# Mutating a nanobody against a DUF192 domain-containing protein

Target, a DUF192 domain-containing protein from Alphaproteobacteria: MILHTASGVHRIDIEVAESDQEKAYGLMFRRSLGDDQGMLFPYPTAHEITMWMRNTFIPLDMIFIRADGIVHRVETDTEPHSERIIGSQGDVTGVLEMKAGSARRLGIKPGDRVEHSHFKAAAKR

Starting nanobody, numbered sequentially along the chain: QVQLQESGGGLVAAGGSLRLSCAASGNTSGILVFGWYRQAPGKERELVASINFRGKIDYADSVKGRFTISRDNAKNTVYLAMASLKPEDTAVYYCAAVVLVEGSHNYHPLGAEDYWGQGTQVTVSS

Predicted starting complex, target first:
Amino acid sequence: MILHTASGVHRIDIEVAESDQEKAYGLMFRRSLGDDQGMLFPYPTAHEITMWMRNTFIPLDMIFIRADGIVHRVETDTEPHSERIIGSQGDVTGVLEMKAGSARRLGIKPGDRVEHSHFKAAAKR
Amino acid sequence: QVQLQESGGGLVAAGGSLRLSCAASGNTSGILVFGWYRQAPGKERELVASINFRGKIDYADSVKGRFTISRDNAKNTVYLAMASLKPEDTAVYYCAAVVLVEGSHNYHPLGAEDYWGQGTQVTVSS
Repeated sequence: MILHTASGVHRIDIEVAESDQEKAYGLMFRRSLGDDQGMLFPYPTAHEITMWMRNTFIPLDMIFIRADGIVHRVETDTEPHSERIIGSQGDVTGVLEMKAGSARRLGIKPGDRVEHSHFKAAAKR
Repeated sequence: QVQLQESGGGLVAAGGSLRLSCAASGNTSGILVFGWYRQAPGKERELVASINFRGKIDYADSVKGRFTISRDNAKNTVYLAMASLKPEDTAVYYCAAVVLVEGSHNYHPLGAEDYWGQGTQVTVSS
């Protein structure tokens, strides 16, 4: 996955959560995540997406991505083990989870562009 | 809707071995992960090993190379083989499961519930 931010172009090594089971499991029980690693949660149709930190040991940054690959919203420094519902606050087709601090380090902001086949395939209809 | 029953705990000398079992019953088709936790006196409960629905395994650093988690899908049973046991491994060991909640479609992503066994005592004599 490629991120285009004000600070430059960044390659992220991602795991992809395709099935409902993979999405529900997510990053649960993960003890560490590398600086340029993340998990992508792809969805077939644009809608409000909610996430939580249940059974999640490490704090995360959550990056909500529209169908055209544009970053919609960033939630930073999520609380481990929290059952608070974190929403996309708009229609998105993907969520990228990275370890907390990644959005600040990479300069990820709303309006930034994400390159991945999931978004490119949905963006030009 | 999932019940978990641990067995195989007991007293063992340092350097010895034990094998814990956790039998799952009820609606087991939605189990996302089995975890073995332990709680020593005066300490917080810690995850020592897990195996997910795809067979991905994780271990706490304190048990790596000594403990092995495995799963028998036909019996809905998860095992913890403990070798080279140390006095600091003395704890109550709990089996836990995280289960996908069917019918939670008004949540995105889908809901999950945690289930716990009663625990089994492991005591390692010095």

None of these nanobodies was made or tested, and all structures and binding outcomes were computed.

## V33A, H108G, P109L and D114E

The first candidate changed Val33 in the nanobody's CDR1 and His108, Pro109 and Asp114 in CDR3. Their contacts were unknown because the starting design had no reliable pose. The candidate's predicted interface was worse than that of the start, which remained the working design. It could not be placed reliably either, so no contact explained the result.

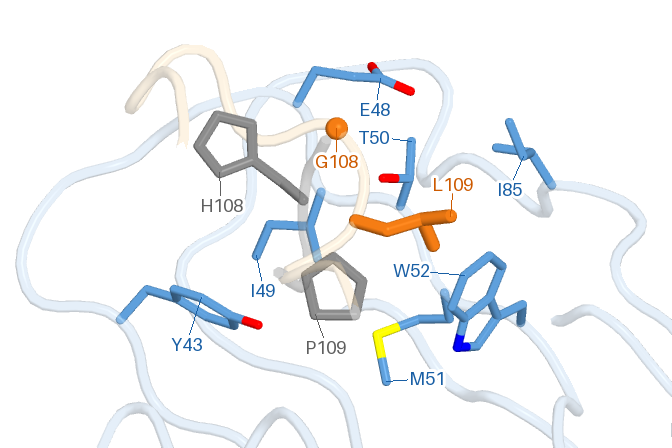
P109L and H108G near target Thr50, Met51, Trp52 and Ile85, with old side chains gray, new ones orange and target residues blue. These views use one predicted model apiece and draw its polar contacts as dashes; the text counts only contacts that most of the models share.

## S29N, D58N, Y59W and D114S

These mutations replaced Ser29, Asp58, Tyr59 and Asp114 across the nanobody's three CDRs, again with no known contacts. Together they tended to worsen predicted binding and were dropped. The pose stayed uncertain and offered no explanation.

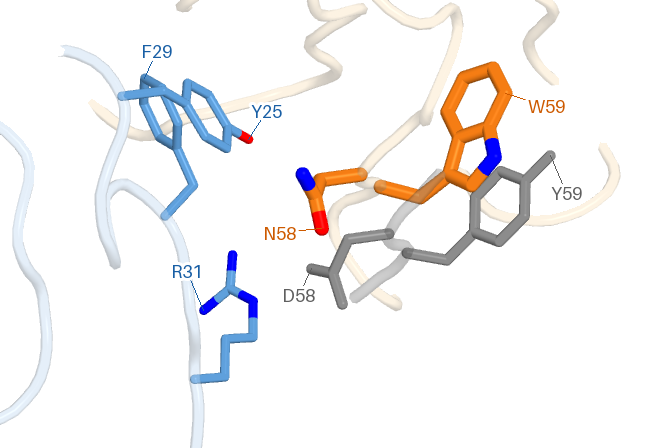
D58N and Y59W with target Tyr25, Phe29 and Arg31.

## D58E

D58E lengthened Asp58, in CDR2 of the still unplaced nanobody, by one methylene while keeping its charge. It was predicted to improve binding and became the working design. The nanobody now had a defined pose, with Glu58 lightly brushing target Phe29, Arg30 and Arg31. The longer acid may have reached this basic patch more easily, although such light contact was thin evidence.

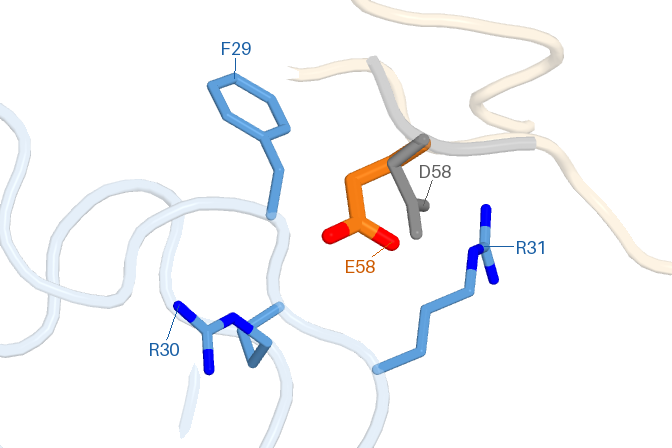
D58E with target Phe29, Arg30 and Arg31.

## H108G

H108G removed the side chain of nanobody His108, a residue that rested against target Thr50 and made a backbone hydrogen bond with it. The modelled interface was worse than that of the working design, so histidine stayed. The pose became uncertain, perhaps because glycine cost packing and loosened CDR3 in this sequence context.

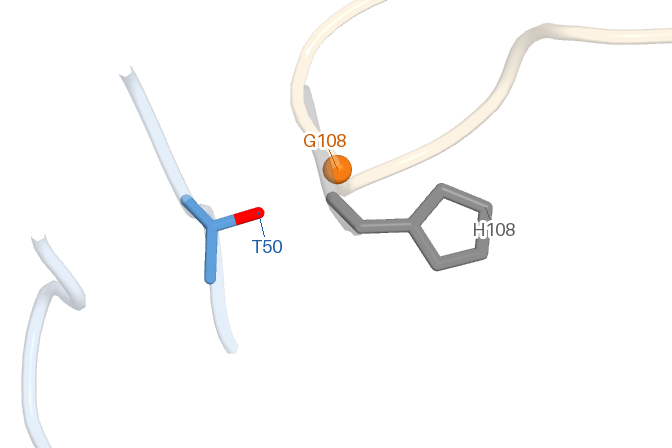
H108G with target Thr50.

## L32Y, F53G, N106M and Y107H

Among the residues mutated here, nanobody Leu32 lay against target Gln21 and Ala24, and nanobody Phe53 against Gln21, Glu22 and Tyr25 of the same target helix. In CDR3, Asn106 had no steady partner and Tyr107 grazed target Thr50. The set worsened predicted binding greatly and was discarded. No dependable pose remained. Losing one ring and adding another beside the helix may have spoiled the fit, but no mutation could be singled out.

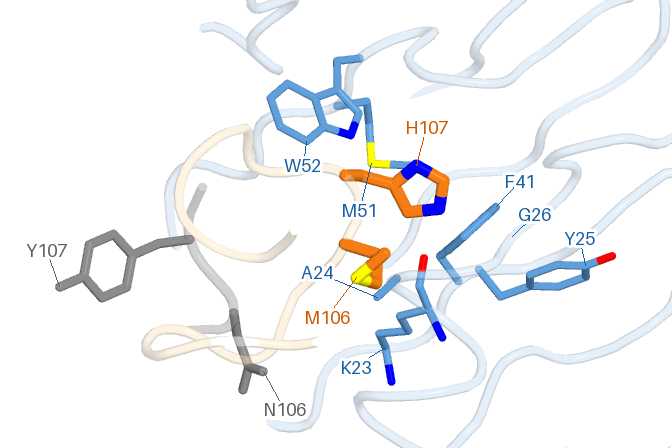
Y107H and N106M laid onto the earlier design's pose, with target Lys23, Ala24, Tyr25, Met51 and Trp52.

## N52Y and N106V

This candidate replaced two nanobody asparagines: Asn52, which sat against target Tyr25, and Asn106, which had no lasting contact. It was predicted to impair binding severely and was not kept. The nanobody could no longer be placed with confidence. A tyrosine may have been too bulky beside target Tyr25, though N106V could also have contributed.

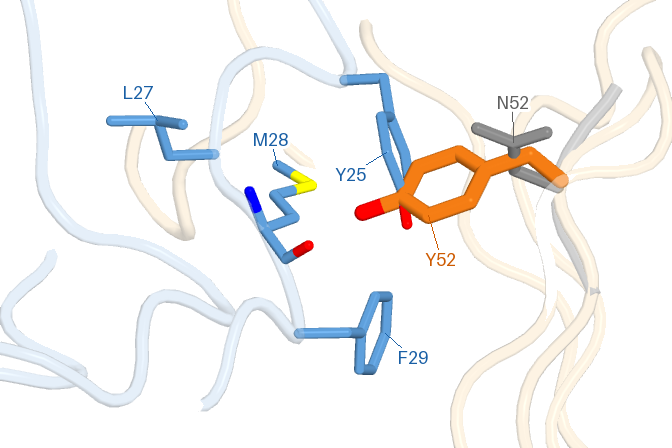
N52Y laid onto the earlier design's pose, with target Tyr25, Leu27, Met28 and Phe29.

## P109L and A112T

Both mutations lay in CDR3, where Pro109 nestled against target Thr50, Met51, Trp52 and Ile85, and nanobody Ala112 made a backbone hydrogen bond with target Arg54. The computed interface was better than that of the working design, and both were carried forward.

Leu109 kept the proline's partners and added a backbone hydrogen bond with target Thr50. Nanobody Thr112 kept the backbone bond to target Arg54 and formed another hydrogen bond with it. Elsewhere, nanobody Val98 gained contact with target Met28, while nanobody Asp114 lost its salt bridge to target Arg54. Leucine offers both a hydrophobic side chain and the backbone NH that proline lacks, which plausibly suited this patch, but neither mutation was tried alone.

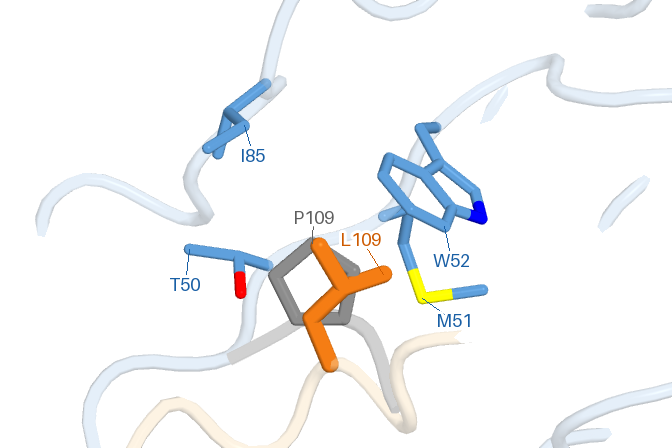
P109L with target Thr50, Met51, Trp52 and Ile85.

## V33T, Y107M, L109V and L110K

Before these mutations, nanobody Val33 touched target Tyr25 and Phe29. In CDR3, Tyr107 skimmed target Glu48, Ile49 and Thr50, Leu109 occupied the patch around target Met51, and Leu110 lay against target Asp20, Lys23 and Ala24. The combination sharply worsened predicted binding and was dropped.

In the mutated nanobody, Thr33 lost target Tyr25, Met107 only grazed target Thr50, and Val109 lost target Met51 while still bonding to the target's Thr50 backbone. Lys110 left the helix for a faint contact with target Trp52. The accumulated loss of packing was the likely cause.

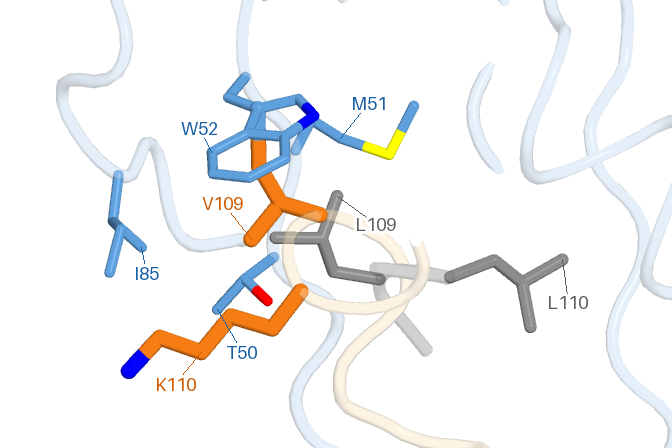
L110K and L109V, with the old binder laid onto the new pose, near target Thr50, Met51, Trp52 and Ile85.

## L32V

L32V shortened Leu32 in CDR1, which contacted target Gln21 and Ala24. It was predicted to improve binding and joined the working design. Val32 touched only target Gln21. Elsewhere in the nanobody, His108 gained a backbone hydrogen bond with target Thr50, Phe53 lost target Tyr25 and Val98 lost target Phe29. The smaller side chain may have let the loops settle differently, but the contacts did not clearly explain the gain.

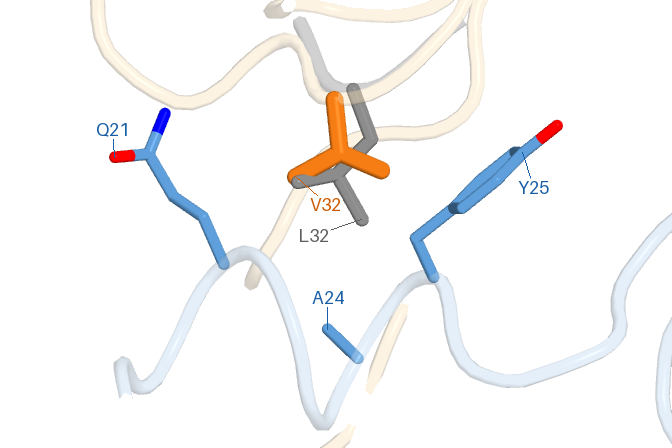
L32V with target Gln21, Ala24 and Tyr25.

## F53T

F53T put a small polar residue in place of CDR2's Phe53, which lay on target Gln21 and Glu22. The predicted interface was poorer than that of the working design, and the mutation was dropped. Thr53 only brushed target Gln21 and Tyr25. Nanobody Lys56 and Val98 picked up target Arg30 and Phe29, respectively, but nanobody His108 lost a backbone bond with target Thr50. Threonine was probably too small to cover the helix as the ring had.

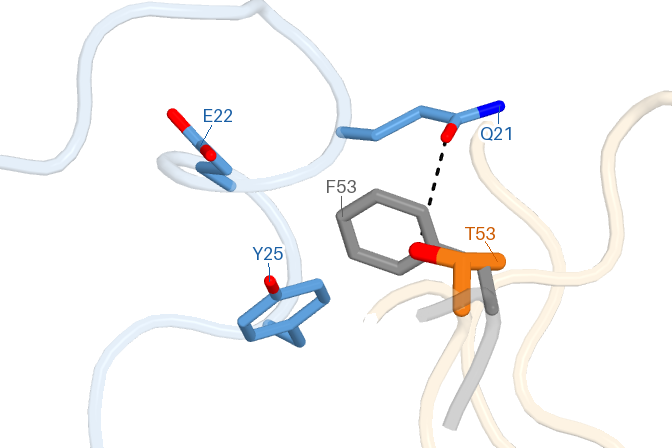
F53T with target Gln21, Glu22 and Tyr25.

## F53W

F53W enlarged the same nanobody ring over target Gln21 and Glu22. It tended to worsen modelled binding, so phenylalanine stayed. Trp53 kept both contacts and added target Tyr25, leaving the loss unexplained. Touching more of the target did not in itself improve the prediction.

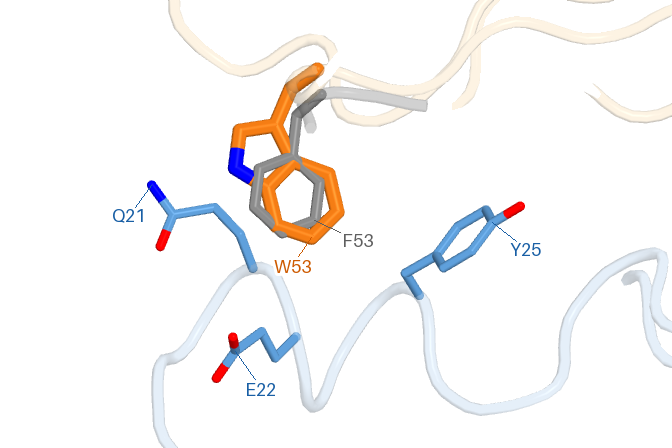
F53W with target Gln21, Glu22 and Tyr25.

## L110D

L110D put an acid in place of CDR3's Leu110, which rested on target Asp20 and Lys23. It was expected to impair binding and was not kept. Asp110 lost the helix and merely grazed target Thr50, Met51 and Trp52. Nanobody His108 and Thr112 gained packing on target Tyr43 and Ala24, respectively, but backbone bonds from nanobody Leu47 to target Arg31 and from His108 to target Thr50 disappeared. Aspartate probably lacked the nonpolar surface for this site and may have been repelled by target Asp20.

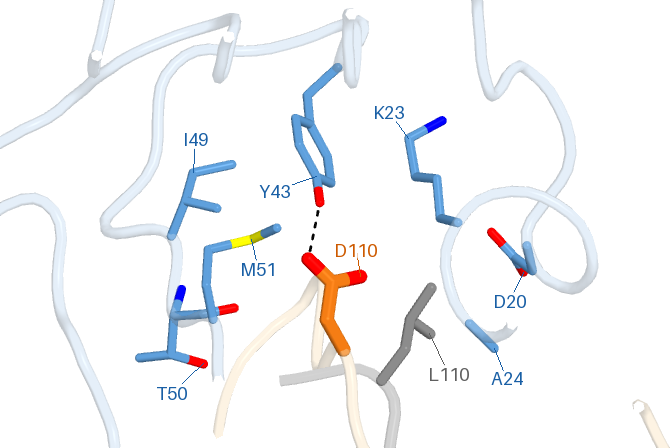
L110D with target Asp20, Lys23, Ala24, Thr50 and Met51.

## N52M and E58L

These mutations made two CDR2 residues hydrophobic: Asn52, which touched target Tyr25, and Glu58, which touched target Phe29. The computed interface was far worse than that of the working design, which stayed unchanged. No reliable pose emerged. Crowding at target Tyr25 and loss of the acid near target Arg30 were both plausible causes.

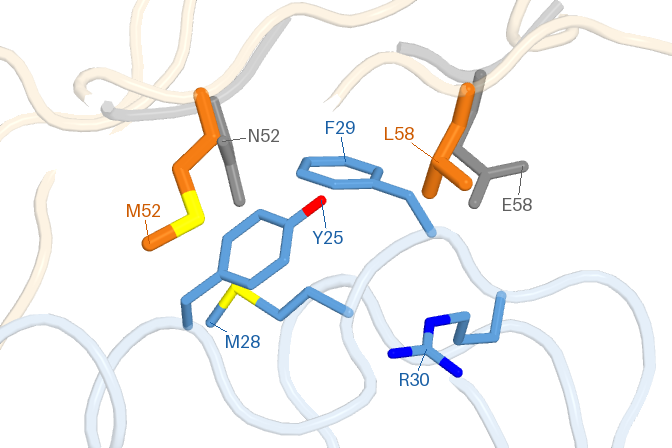
E58L and N52M with target Tyr25, Met28, Phe29 and Arg30.

## I31V and D114K

I31V trimmed CDR1's Ile31, which had no steady target contact, while D114K reversed the charge of CDR3's Asp114, which hydrogen-bonded to target Asn55. The pair worsened predicted binding greatly and was discarded. The pose became uncertain. Repulsion between the new lysine and target Arg54 was a reasonable guess, although D114K was not tried alone.

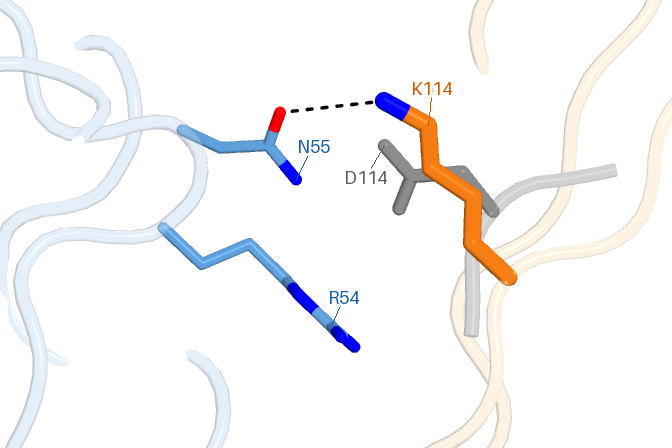
D114K with target Arg54 and Asn55.

## K56R, Y107G, H108G and G111I

This candidate changed CDR2's Lys56, which sat near the similarly charged target Arg30, and three CDR3 residues. Of these, Tyr107 leaned on target His47, His108 contacted target Glu48 and Thr50 with backbone bonds to the latter, and Gly111 grazed target Trp52. The set was predicted to improve binding, and all four mutations entered the working design.

Nanobody Arg56 packed against target Arg30 despite their like charges, as flat guanidinium groups can. In CDR3, Gly107 took over the backbone pairing with target Thr50, while Gly108 and Ile111 made only faint contacts. Nanobody Glu58, Leu100 and Asn106 gained packing on target Arg30, Gln21 and His47, respectively. The adjacent glycines may have let the loop shift along the target. Since H108G alone had been unfavorable, either its effect depended on context or the other mutations outweighed it.

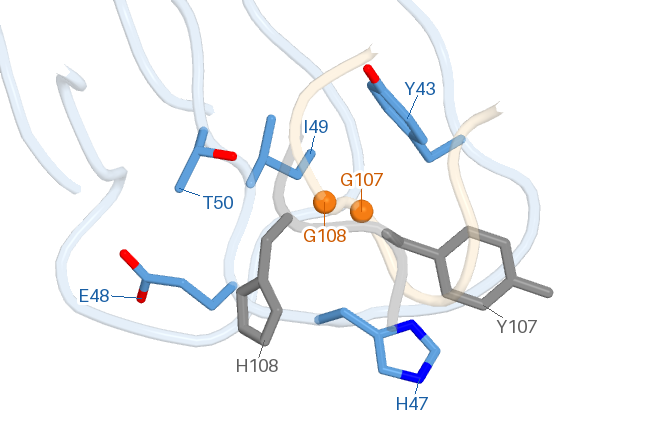
Y107G and H108G with target Tyr43, His47, Glu48, Ile49 and Thr50.

## L100V

L100V shortened CDR3's Leu100, which lay against target Asp20, Gln21 and Ala24. The modelled interface was far worse than that of the working design, so leucine stayed. Val100 scarcely reached target Ala24. Nanobody Leu109 lost its bond to target Thr50 and its contact with target Ile85, and nanobody Asn106 lost its packing on target His47. New contacts by nanobody Val98, Asn106 and Ile111 did not compensate. Leucine's reach to the helix probably helped position the rest of CDR3.

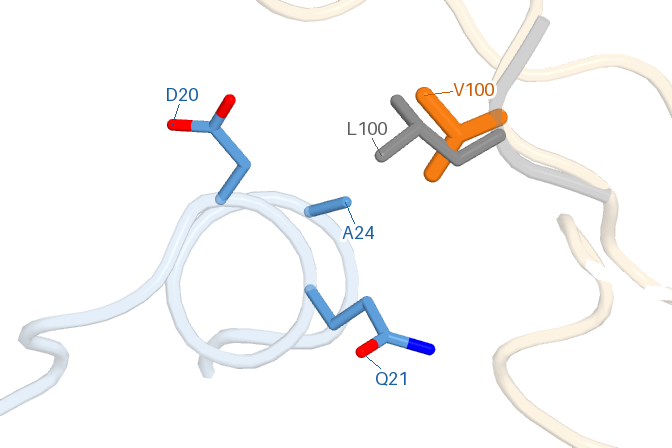
L100V with target Asp20, Gln21 and Ala24.

## F53V, E58R, G107N and L110S

Before these mutations, nanobody Phe53 and Leu110 both lay on the target helix. Nanobody Glu58 touched target Phe29 and formed a salt bridge with target Arg30, and nanobody Gly107 paired with the backbone of target Thr50. The candidate was predicted to impair binding severely and was dropped. It had no trustworthy pose. Charge reversal beside target Arg30 and reduced helix packing probably contributed, in unknown shares.

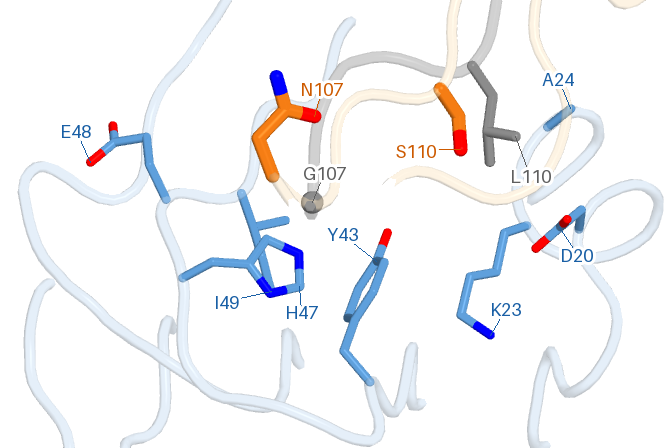
G107N and L110S with target Asp20, Lys23, Ala24, His47, Glu48 and Ile49.

## L32V, K56R, D58E, Y107G, H108G, P109L, G111I and A112T together

The best design overall carried these eight mutations. It had a confidently modelled interface and was predicted to bind far better than the start.

Final nanobody: QVQLQESGGGLVAAGGSLRLSCAASGNTSGIVVFGWYRQAPGKERELVASINFRGRIEYADSVKGRFTISRDNAKNTVYLAMASLKPEDTAVYYCAAVVLVEGSHNGGLLITEDYWGQGTQVTVSS

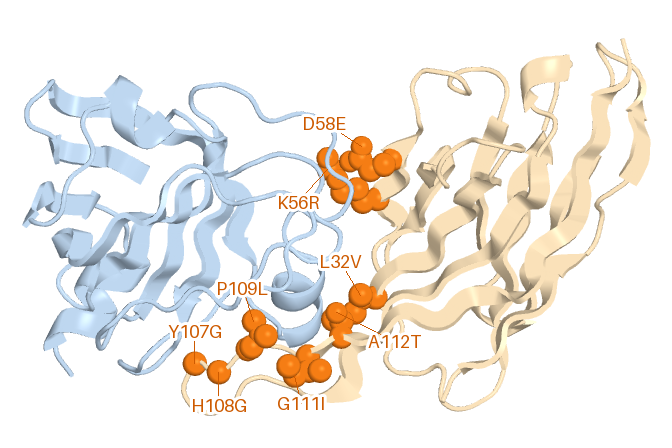
The whole final complex, with the target pale blue, the nanobody pale orange and side chains that differ from the start as orange spheres.

On the target helix from Asp20 to Tyr25, the predictions favored hydrophobic nanobody side chains of particular sizes: valine at 32, phenylalanine at 53, and leucine at 100 and 110. Nanobody Val33 and Asn52 lay against target Tyr25, and nanobody Arg54, never varied, formed a salt bridge with target Glu22. At target Phe29 to Arg31, they favored glutamate at nanobody position 58, alongside contacts from the nanobody's Leu47, Ser50, Arg56 and Tyr59.

Along the target loop from His47 to Asn55, the favored CDR3 bonded to target Thr50 through Gly107 and Leu109, with that leucine also covering target Met51, Trp52 and Ile85. Nanobody Thr112 and Asp114 supplied hydrogen bonds to target Arg54 and Asn55. These preferences came from grouped mutations and were less certain.

The predictions argued against shortening nanobody Leu100, putting an acid at 110, or exchanging Phe53 for threonine or tryptophan. More tentatively, they disfavored bulk at nanobody position 52 and positive charge at 58, 110 or 114.